The target is a branched-chain amino acid ABC transporter substrate-binding protein, or possibly one domain of it. The site is a mostly helical surface, with loops and strands also contributing, and the binder is a nanobody.

Target sequence: MSIEDTNKIDMIGILKNNESVISLGITDHLSWNDEINNHLFLLQEKINSYLRFIESGEIYESFPTAKGKVDFLIEVFFQYKIPQECINFLDKVNELLSSTNIRLRYEETDNC

Starting nanobody: EVQLVESGGGVVQPGGSLRLSCAASGFLVRISRMYWYRQAAGIERELIASINGKGKINYADSVKGRFTISRDNSENTMYLQMNSLRAEDTGLYYCVKESLILTSGLELGLVWGQGTLVTVSS

A model of the two together, with the target as the first chain:
Amino acid sequence: MSIEDTNKIDMIGILKNNESVISLGITDHLSWNDEINNHLFLLQEKINSYLRFIESGEIYESFPTAKGKVDFLIEVFFQYKIPQECINFLDKVNELLSSTNIRLRYEETDNC
Amino acid sequence: EVQLVESGGGVVQPGGSLRLSCAASGFLVRISRMYWYRQAAGIERELIASINGKGKINYADSVKGRFTISRDNSENTMYLQMNSLRAEDTGLYYCVKESLILTSGLELGLVWGQGTLVTVSS
């Protein structure tokens, strides 16, 4: 349950303020004090697993409430403040996804 | 295991019509950005039509007004309707999908079908 478990969807539901959008959440509990590139690789692989889950249609088998909905929001919930390298990475990912029905956003927690 | 299987190619006279099909498995056509490319002998592959997950369609100028891309989400199949065919439309036609797998260079890759041959000759 976190970016270290790349085979699992951490959170899934219907977006509270727009019921036509399927919301998927990633939790990232890792600090940024160690190798930033290793952390970004884990995050990229976690995002890839979510993208595969959507593109394959497995999301509709696993979460039948999603049937009929074609818009998706992936949110990353970071426990720690993210470095500029991570912001640049997330901006580029969202740019690549801009032609799709998938959007990516993030939030940082206030615990630090 | 993603597969793209093109069919519908053949020999046709100038001014004729063909409909190409691309049967997809391992992914949903409905949410994918997909393309038709073609390649004539000795020439680089040419992007001729695309449709994205939002349903936005684009055509190369060389086929605009003559070709129509479409999809049938219930059959998980993409189509290319080719009308008013010309000799220069002869070539191998490929169904292509954009992979949503992010690479280390932060690029999305392409998955290609085998192609179906279209020959326009009198």
């Amino acid at each position: 349950m976190s970016i270290e478990d790349t085979n699992k969807i951490d959170m899934i539901g219907i977006l509270k303020n727009n019921e036509s959008v399927i919301s998927l959440g990633i939790t990232d509990h890792l600090s940024w004090n160690d190798e930033i590139n290793n952390h970004l690789f884990l995050l990229q692989e976690k995002i890839n697993s979510y993208l595969r889950f959507i593109e394959s249609g497995e999301i509709y088998e696993s979460f039948p409430t999603a049937k009929g909905k074609v818009d998706f929001l992936i949110e990353v919930f970071f426990q720690y403040k993210i470095p500029q390298e991570c912001i640049n990475f997330l901006d580029k990912v969202n740019e690549l996804l801009s032609s799709t029905n998938i959007r990516l956003r993030y939030e940082e927690t206030d615990n630090c | 295991e993603v597969q793209l299987v093109e069919s519908g190619g053949g020999v046709v006279q100038p001014g004729g019509s063909l409909r190409l099909s691309c049967a997809a498995s391992g992914f949903l056509v409905r949410i994918s950005r997909m393309y038709w490319y073609r390649q004539a002998a000795g020439i680089e592959r040419e992007l001729i039509a695309s449709i994205n997950g939002k349903g936005k369609i684009n055509y190369a100028d060389s086929v605009k007004g003559r070709f129509t891309i479409s999809r049938d989400n219930s059959e998980n199949t993409m189509y290319l309707q080719m009308n008013s065919l010309r000799a220069e439309d002869t070539g191998l036609y490929y169904c292509v999908k954009e992979s949503l797998i992010l690479t280390s260079g932060l690029e999305l890759g392409l998955v290609w079908g085998q192609g179906t041959l279209v020959t326009v000759s009198s």

Structures and outcomes alike are computed, and none comes from an experiment. Residues are numbered sequentially along each chain, not by an antibody scheme. Each mutant is made from, and compared with, the best design so far, called the incumbent.

## Leucine at 31

What does leucine in place of Ile31 do in CDR1, where the isoleucine rests against the target's Ile54 and Glu55?

Predicted binding is improved, and this mutant becomes the incumbent. Leu31 keeps the target's Ile54 and trades Glu55 for Phe72. The binder's Ser32 gains a hydrogen bond to Glu55, while its Leu102 leaves the target's Leu51. Leucine branches farther from the backbone than isoleucine, which may suit this hydrophobic patch.

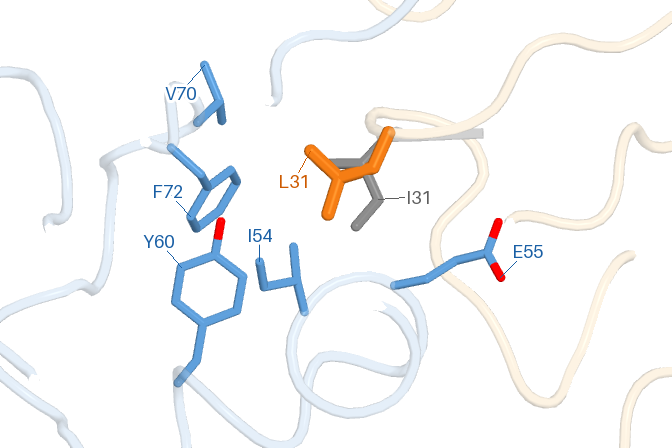
Leucine (orange) in place of Ile31 (gray), with the target's Ile54, Glu55 and Phe72 in blue. Throughout, dashed lines are the polar contacts of just the one model drawn; the text follows the consensus of the predictions, so the two can differ.

## Tyrosine at 102

Leu102 in CDR3 touches the target's Gln44, Ile47, Asn48 and Val93, and its backbone hydrogen-bonds to Asn48. How does tyrosine fare in its place?

The change is predicted to be very harmful. Tyr102 makes backbone hydrogen bonds to the target's Gln44 and Asn48 and still meets Val93, but no longer nestles against Ile47 or Asn48. A rigid ring probably fits poorly between these helices.

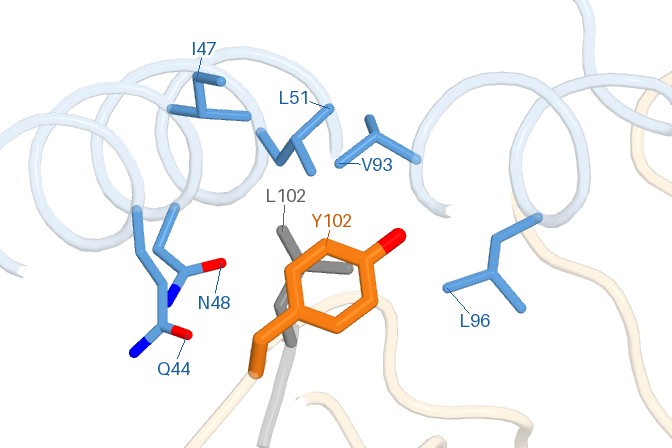
Tyrosine in place of Leu102, with the target's Gln44, Ile47, Asn48 and Val93.

## Asparagine at 33

What comes of asparagine in place of Arg33, a CDR1 residue that only grazes the target's Ser99 in the incumbent?

It is predicted to be helpful and is carried forward. Asn33 hydrogen-bonds to that serine, so a short amide may match the distance better than a long, flexible arginine. The binder's Leu31 also reaches the target's Val70, while its Ile101 loses the target's Arg52.

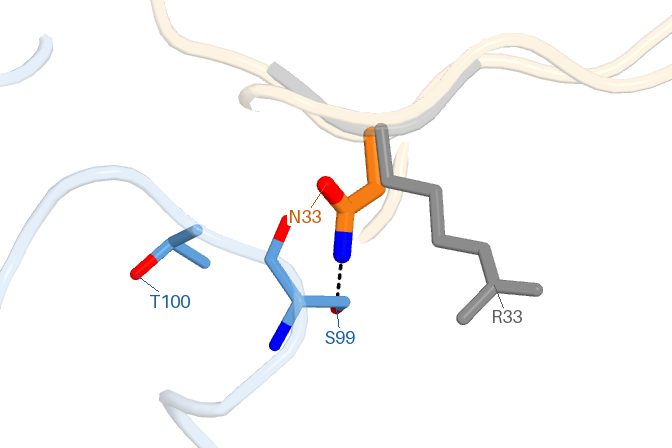
Asparagine in place of Arg33, beside the target's Ser99 and Thr100.

## Asparagine at 102

What happens with asparagine in place of Leu102, which lies among the target's Gln44, Ile47, Asn48 and Val93?

Predicted binding is greatly reduced. Asn102 keeps only a faint contact with Gln44, and the binder's Phe27, Ser32 and Leu100 all lose the target's Glu55. Asparagine is close to leucine in size but polar, which suggests that hydrophobic contact here steadies the wider interface.

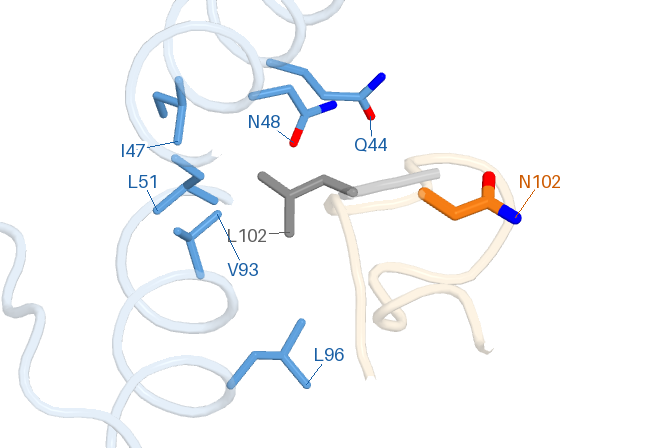
Asparagine in place of Leu102, with the target's Gln44, Ile47, Asn48 and Val93.

## Asparagine at 53

The backbone of Gly53 in CDR2 hydrogen-bonds to the target's Asn101. What is the effect of asparagine in its place?

This change is predicted to be harmful. Asn53 leans on the target's Thr100 and loses that bond, while the binder's Lys54 gives up the target's Ser98 and Thr100. The added bulk may displace CDR2 from this target loop.

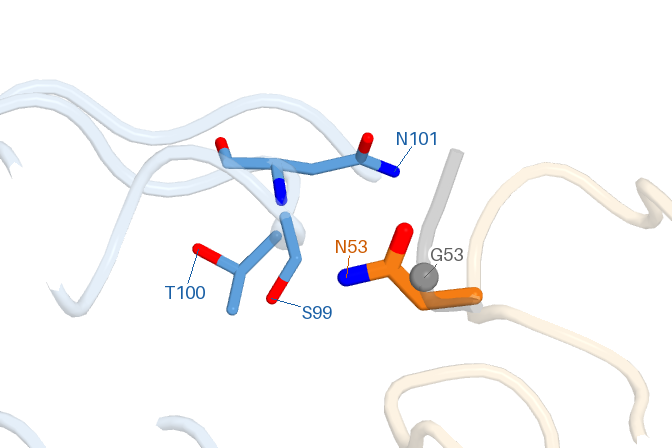
Asparagine in place of Gly53, near the target's Ser99, Thr100 and Asn101.

## Changes at 27, 54 and 100

The binder's Phe27 touches the target's Glu55, its Lys54 meets the loop from Ser98 to Thr100, and its Leu100 lies on Leu51 and Glu55. What follows from tyrosine in place of Phe27, glutamine in place of Lys54 and serine in place of Leu100?

Together they are predicted to be very harmful. Tyr27 stays on the target's Glu55, Gln54 shifts a hydrogen bond from the backbone of Ser98 to that of Thr100, and Ser100 hydrogen-bonds to Glu55. Less hydrophobic cover over Leu51 may contribute, but no single change can be blamed.

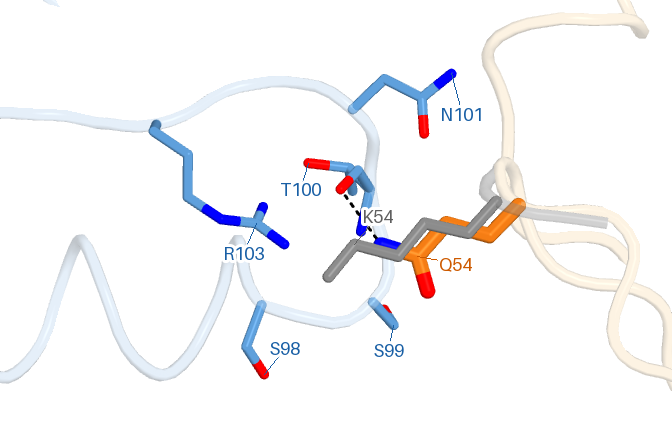
Glutamine in place of Lys54, with the target's Ser98, Ser99 and Thr100.

## Aspartate at 52

How does aspartate do in place of Asn52, a CDR2 residue lying against the target's Ser99?

Predicted binding is essentially unchanged, and the incumbent stays. Asp52 makes the same contact. The two side chains are alike in shape, and the added charge seems to matter little here.

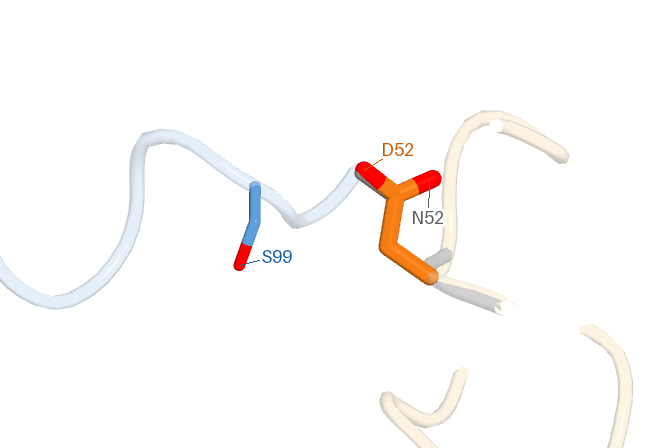
Aspartate in place of Asn52, beside the target's Ser99.

## Changes at 30, 32 and 102

What about methionine in place of Arg30, tyrosine in place of Ser32 and serine in place of Leu102? On the target, the arginine touches Val70, Ser32's hydrogen bond goes to Glu55, and the leucine meets Gln44, Ile47, Asn48 and Val93.

Predicted binding is sharply reduced. The mutant cannot be placed reliably on the target, so its contacts are unknown. Losing Leu102 is a plausible cause, given the single changes there, though the other two may add to it.

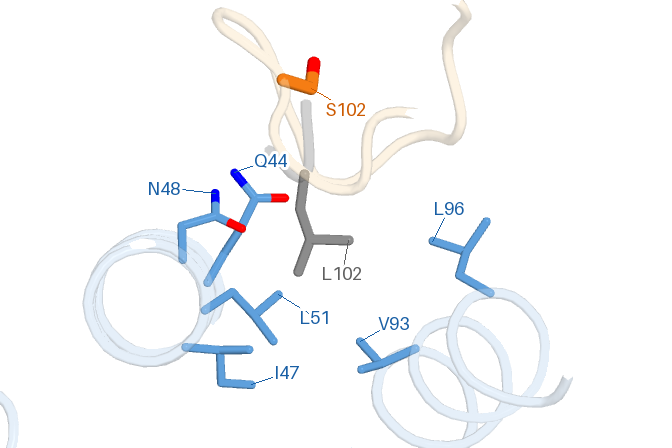
Serine in place of Leu102, with the target's Gln44, Ile47, Asn48 and Val93.

## Changes at 31, 32 and 104

The binder's Leu31 sits on the target's Ile54, Val70 and Phe72, its Ser32 bonds to Glu55, and its Ser104 brushes Gln44. What results from isoleucine in place of Leu31, methionine in place of Ser32 and threonine in place of Ser104?

The combination is predicted to be very harmful. Ile31 and Thr104 keep the same partners, while Met32 touches the target's Glu55 without a hydrogen bond. Undoing the earlier gain at 31 and crowding Glu55 may both contribute, but their shares cannot be separated.

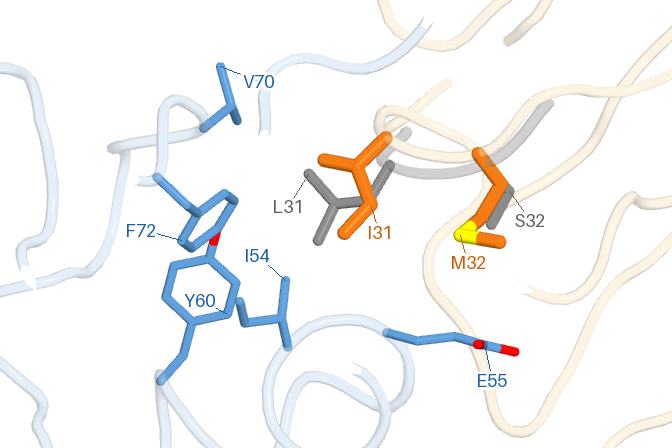
Isoleucine in place of Leu31 and methionine in place of Ser32, with the target's Ile54, Glu55, Val70 and Phe72.

## Threonine at 28

Leu28 in CDR1 lies against the target's Gly57 and Tyr60 and shares a backbone-to-backbone hydrogen bond with Glu55. What does threonine do in its place?

Predicted binding is reduced. Thr28 keeps that bond and adds a side-chain bond to the Glu55 backbone, but loses Gly57 and Tyr60. The polar contact apparently does not make up for giving up a nonpolar side chain.

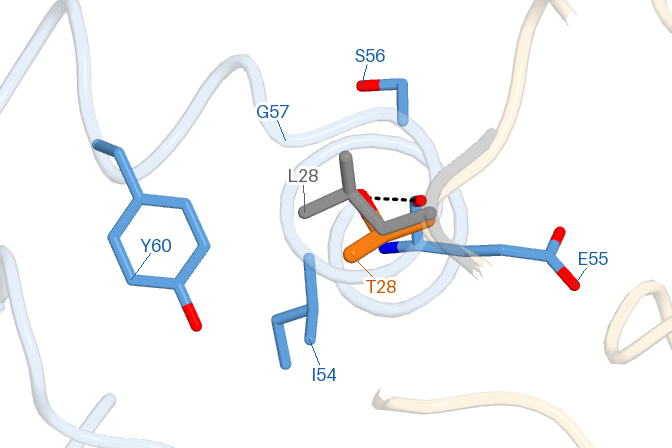
Threonine in place of Leu28, near the target's Glu55, Gly57 and Tyr60.

## Tryptophan at 100

What is the effect of tryptophan in place of Leu100, the CDR3 residue resting on the target's Leu51 and Glu55?

It is predicted to be harmful. Trp100 keeps both partners and also reaches the target's Ile54, Thr100 and Ile102, while the binder's Ser32 loses its bond to Glu55. The contacts do not clearly explain the result, and touching more of the target need not mean fitting it better.

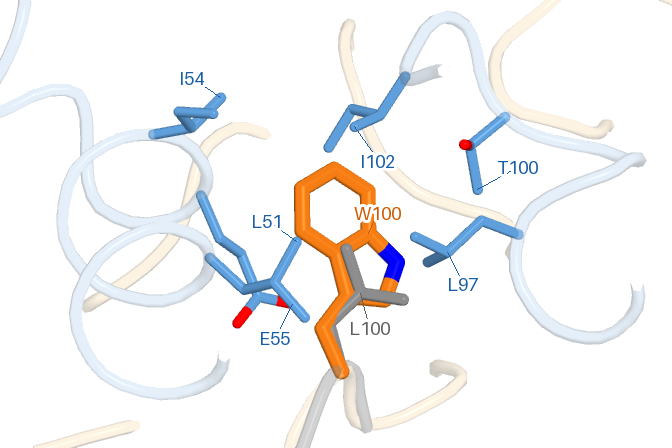
Tryptophan in place of Leu100, with the target's Leu51, Ile54, Glu55, Thr100 and Ile102.

## Serine at 28

How does serine fare in place of Leu28, which touches the target's Gly57 and Tyr60 and bonds to the backbone of Glu55?

Here predicted binding is greatly reduced. Ser28 retains only the backbone bond. The penalty exceeds threonine's, perhaps because serine offers even less nonpolar surface.

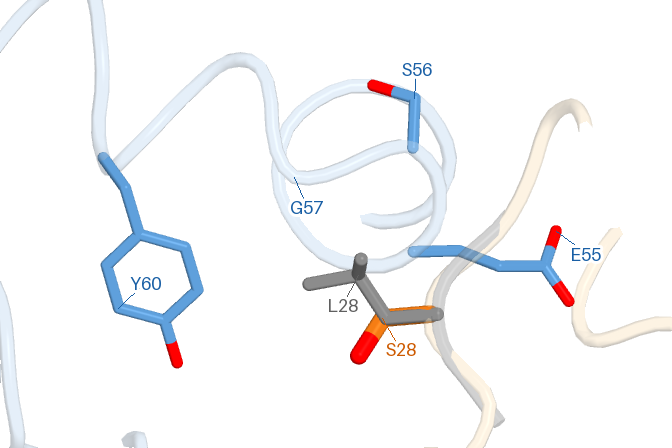
Serine in place of Leu28, near the target's Glu55, Gly57 and Tyr60.

## Changes at 28, 52 and 53

The binder's Leu28 meets the target's Glu55, Gly57 and Tyr60, its Asn52 touches Ser99, and its Gly53 bonds to Asn101. What comes of valine in place of Leu28, aspartate in place of Asn52 and alanine in place of Gly53?

Predicted binding is improved, and all three changes pass into the new incumbent. Val28 keeps only the backbone bond to the target's Glu55, Asp52 stays on Ser99, and Ala53 exchanges Asn101 for contact with Thr100. In CDR3, the backbone of Leu100 now bonds to the target's Glu55, and Ile101 gains its Asn48 and Arg52. The binder's Ser32 loses Glu55, and its Leu102 loses Ile47.

The loops may settle better overall, though the local contacts do not show why. Aspartate alone makes little difference, and neither valine nor alanine is tested singly, so the credit belongs to the set.

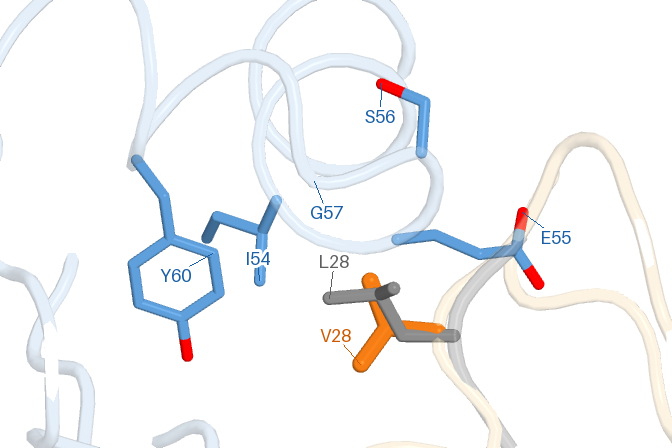
Valine in place of Leu28, near the target's Glu55, Gly57 and Tyr60.

## Isoleucine at 106

What happens with isoleucine in place of Leu106, where CDR3 meets the target's Phe89 and Lys92?

The change is predicted to be harmless, but brings no clear gain and is not kept. Ile106 touches the same residues, suggesting that this patch accepts either branching pattern.

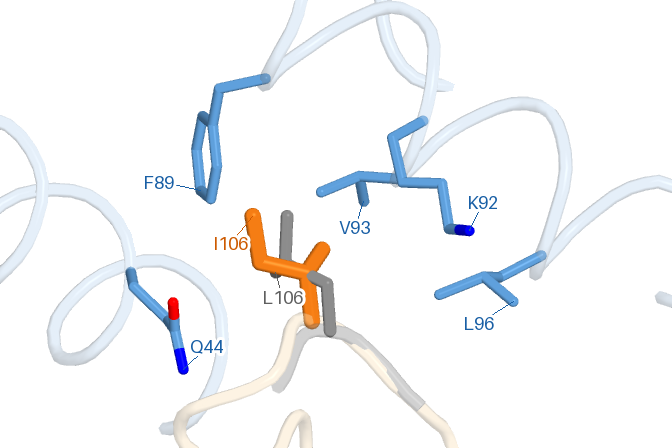
Isoleucine in place of Leu106, beside the target's Phe89 and Lys92.

## Leucine at 54

Lys54 in CDR2 lies along the target's Ser99 and Thr100 and hydrogen-bonds to the backbone of Ser98. What does leucine do in its place?

Predicted binding is about the same, so lysine stays. Leu54 loses the bond but adds contact with the target's Asn101. The binder's Arg30 and Ala53 gain hydrogen bonds to the target's Asn101 and Ser99, respectively, which may offset the loss.

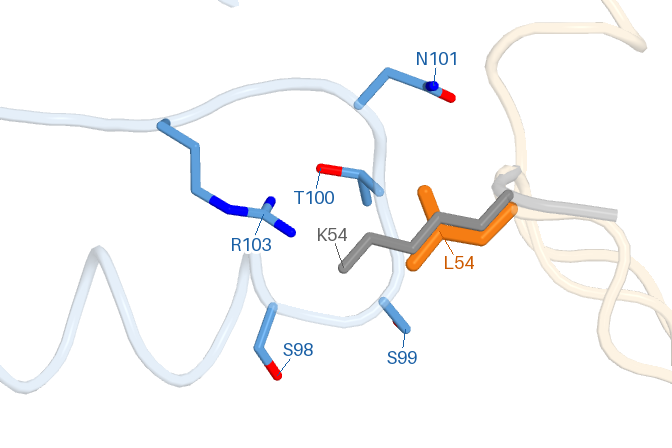
Leucine in place of Lys54, with the target's Ser98, Ser99, Thr100 and Asn101.

## Glycine at 99

What follows from glycine in place of the binder's Ser99, a CDR3 residue that only skims the target's Glu55?

The change is predicted to be harmful and is dropped. Gly99 is just as marginal a contact, but the binder's Leu100 loses its backbone bond to Glu55, and its Ile101 leaves the target's Asn48 and Arg52. Glycine's flexibility may loosen the loop that presents them.

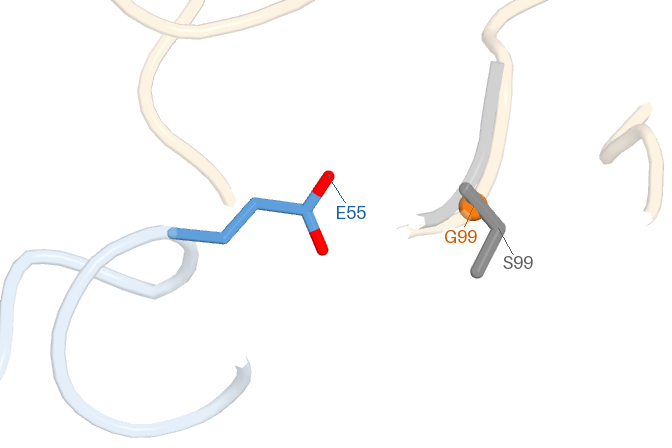
Glycine in place of the binder's Ser99, near the target's Glu55.

## The best design

The best design is the mutant with Val28, Asp52 and Ala53, which also inherits Leu31 and Asn33. Its predicted binding is greatly improved over the start, and its interface is modelled with confidence.

Final nanobody: EVQLVESGGGVVQPGGSLRLSCAASGFVVRLSNMYWYRQAAGIERELIASIDAKGKINYADSVKGRFTISRDNSENTMYLQMNSLRAEDTGLYYCVKESLILTSGLELGLVWGQGTLVTVSS

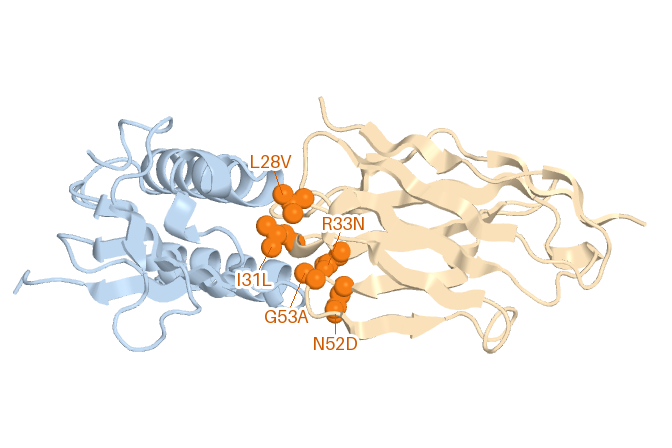
The whole final complex, with the target in pale blue, the binder in pale orange and the side chains that differ from the start as orange spheres.

What does this target want from a binder?

The predictions favor a hydrophobic CDR3 across the target's helices. Leu102 is central, with its side chain on the target's Leu51 and Val93 and its backbone bonded to Gln44 and Asn48. The binder's Leu100, Ile101 and Leu108 extend that surface, along with leucine or isoleucine at 106. The target's Glu55 is a hub, taking a salt bridge from the binder's Lys97 and backbone bonds from its residues 28 and 100.

In CDR1, they favor leucine at 31 for the patch around the target's Ile54 and Phe72, a short hydrogen-bonding asparagine at 33, and a nonpolar residue at 28. In CDR2, position 53 does best small, while 52 accepts asparagine or aspartate and 54 lysine or leucine. The binder changes they advise against are tyrosine or asparagine at 102, serine or threonine at 28, asparagine at 53, tryptophan at 100 and glycine at 99.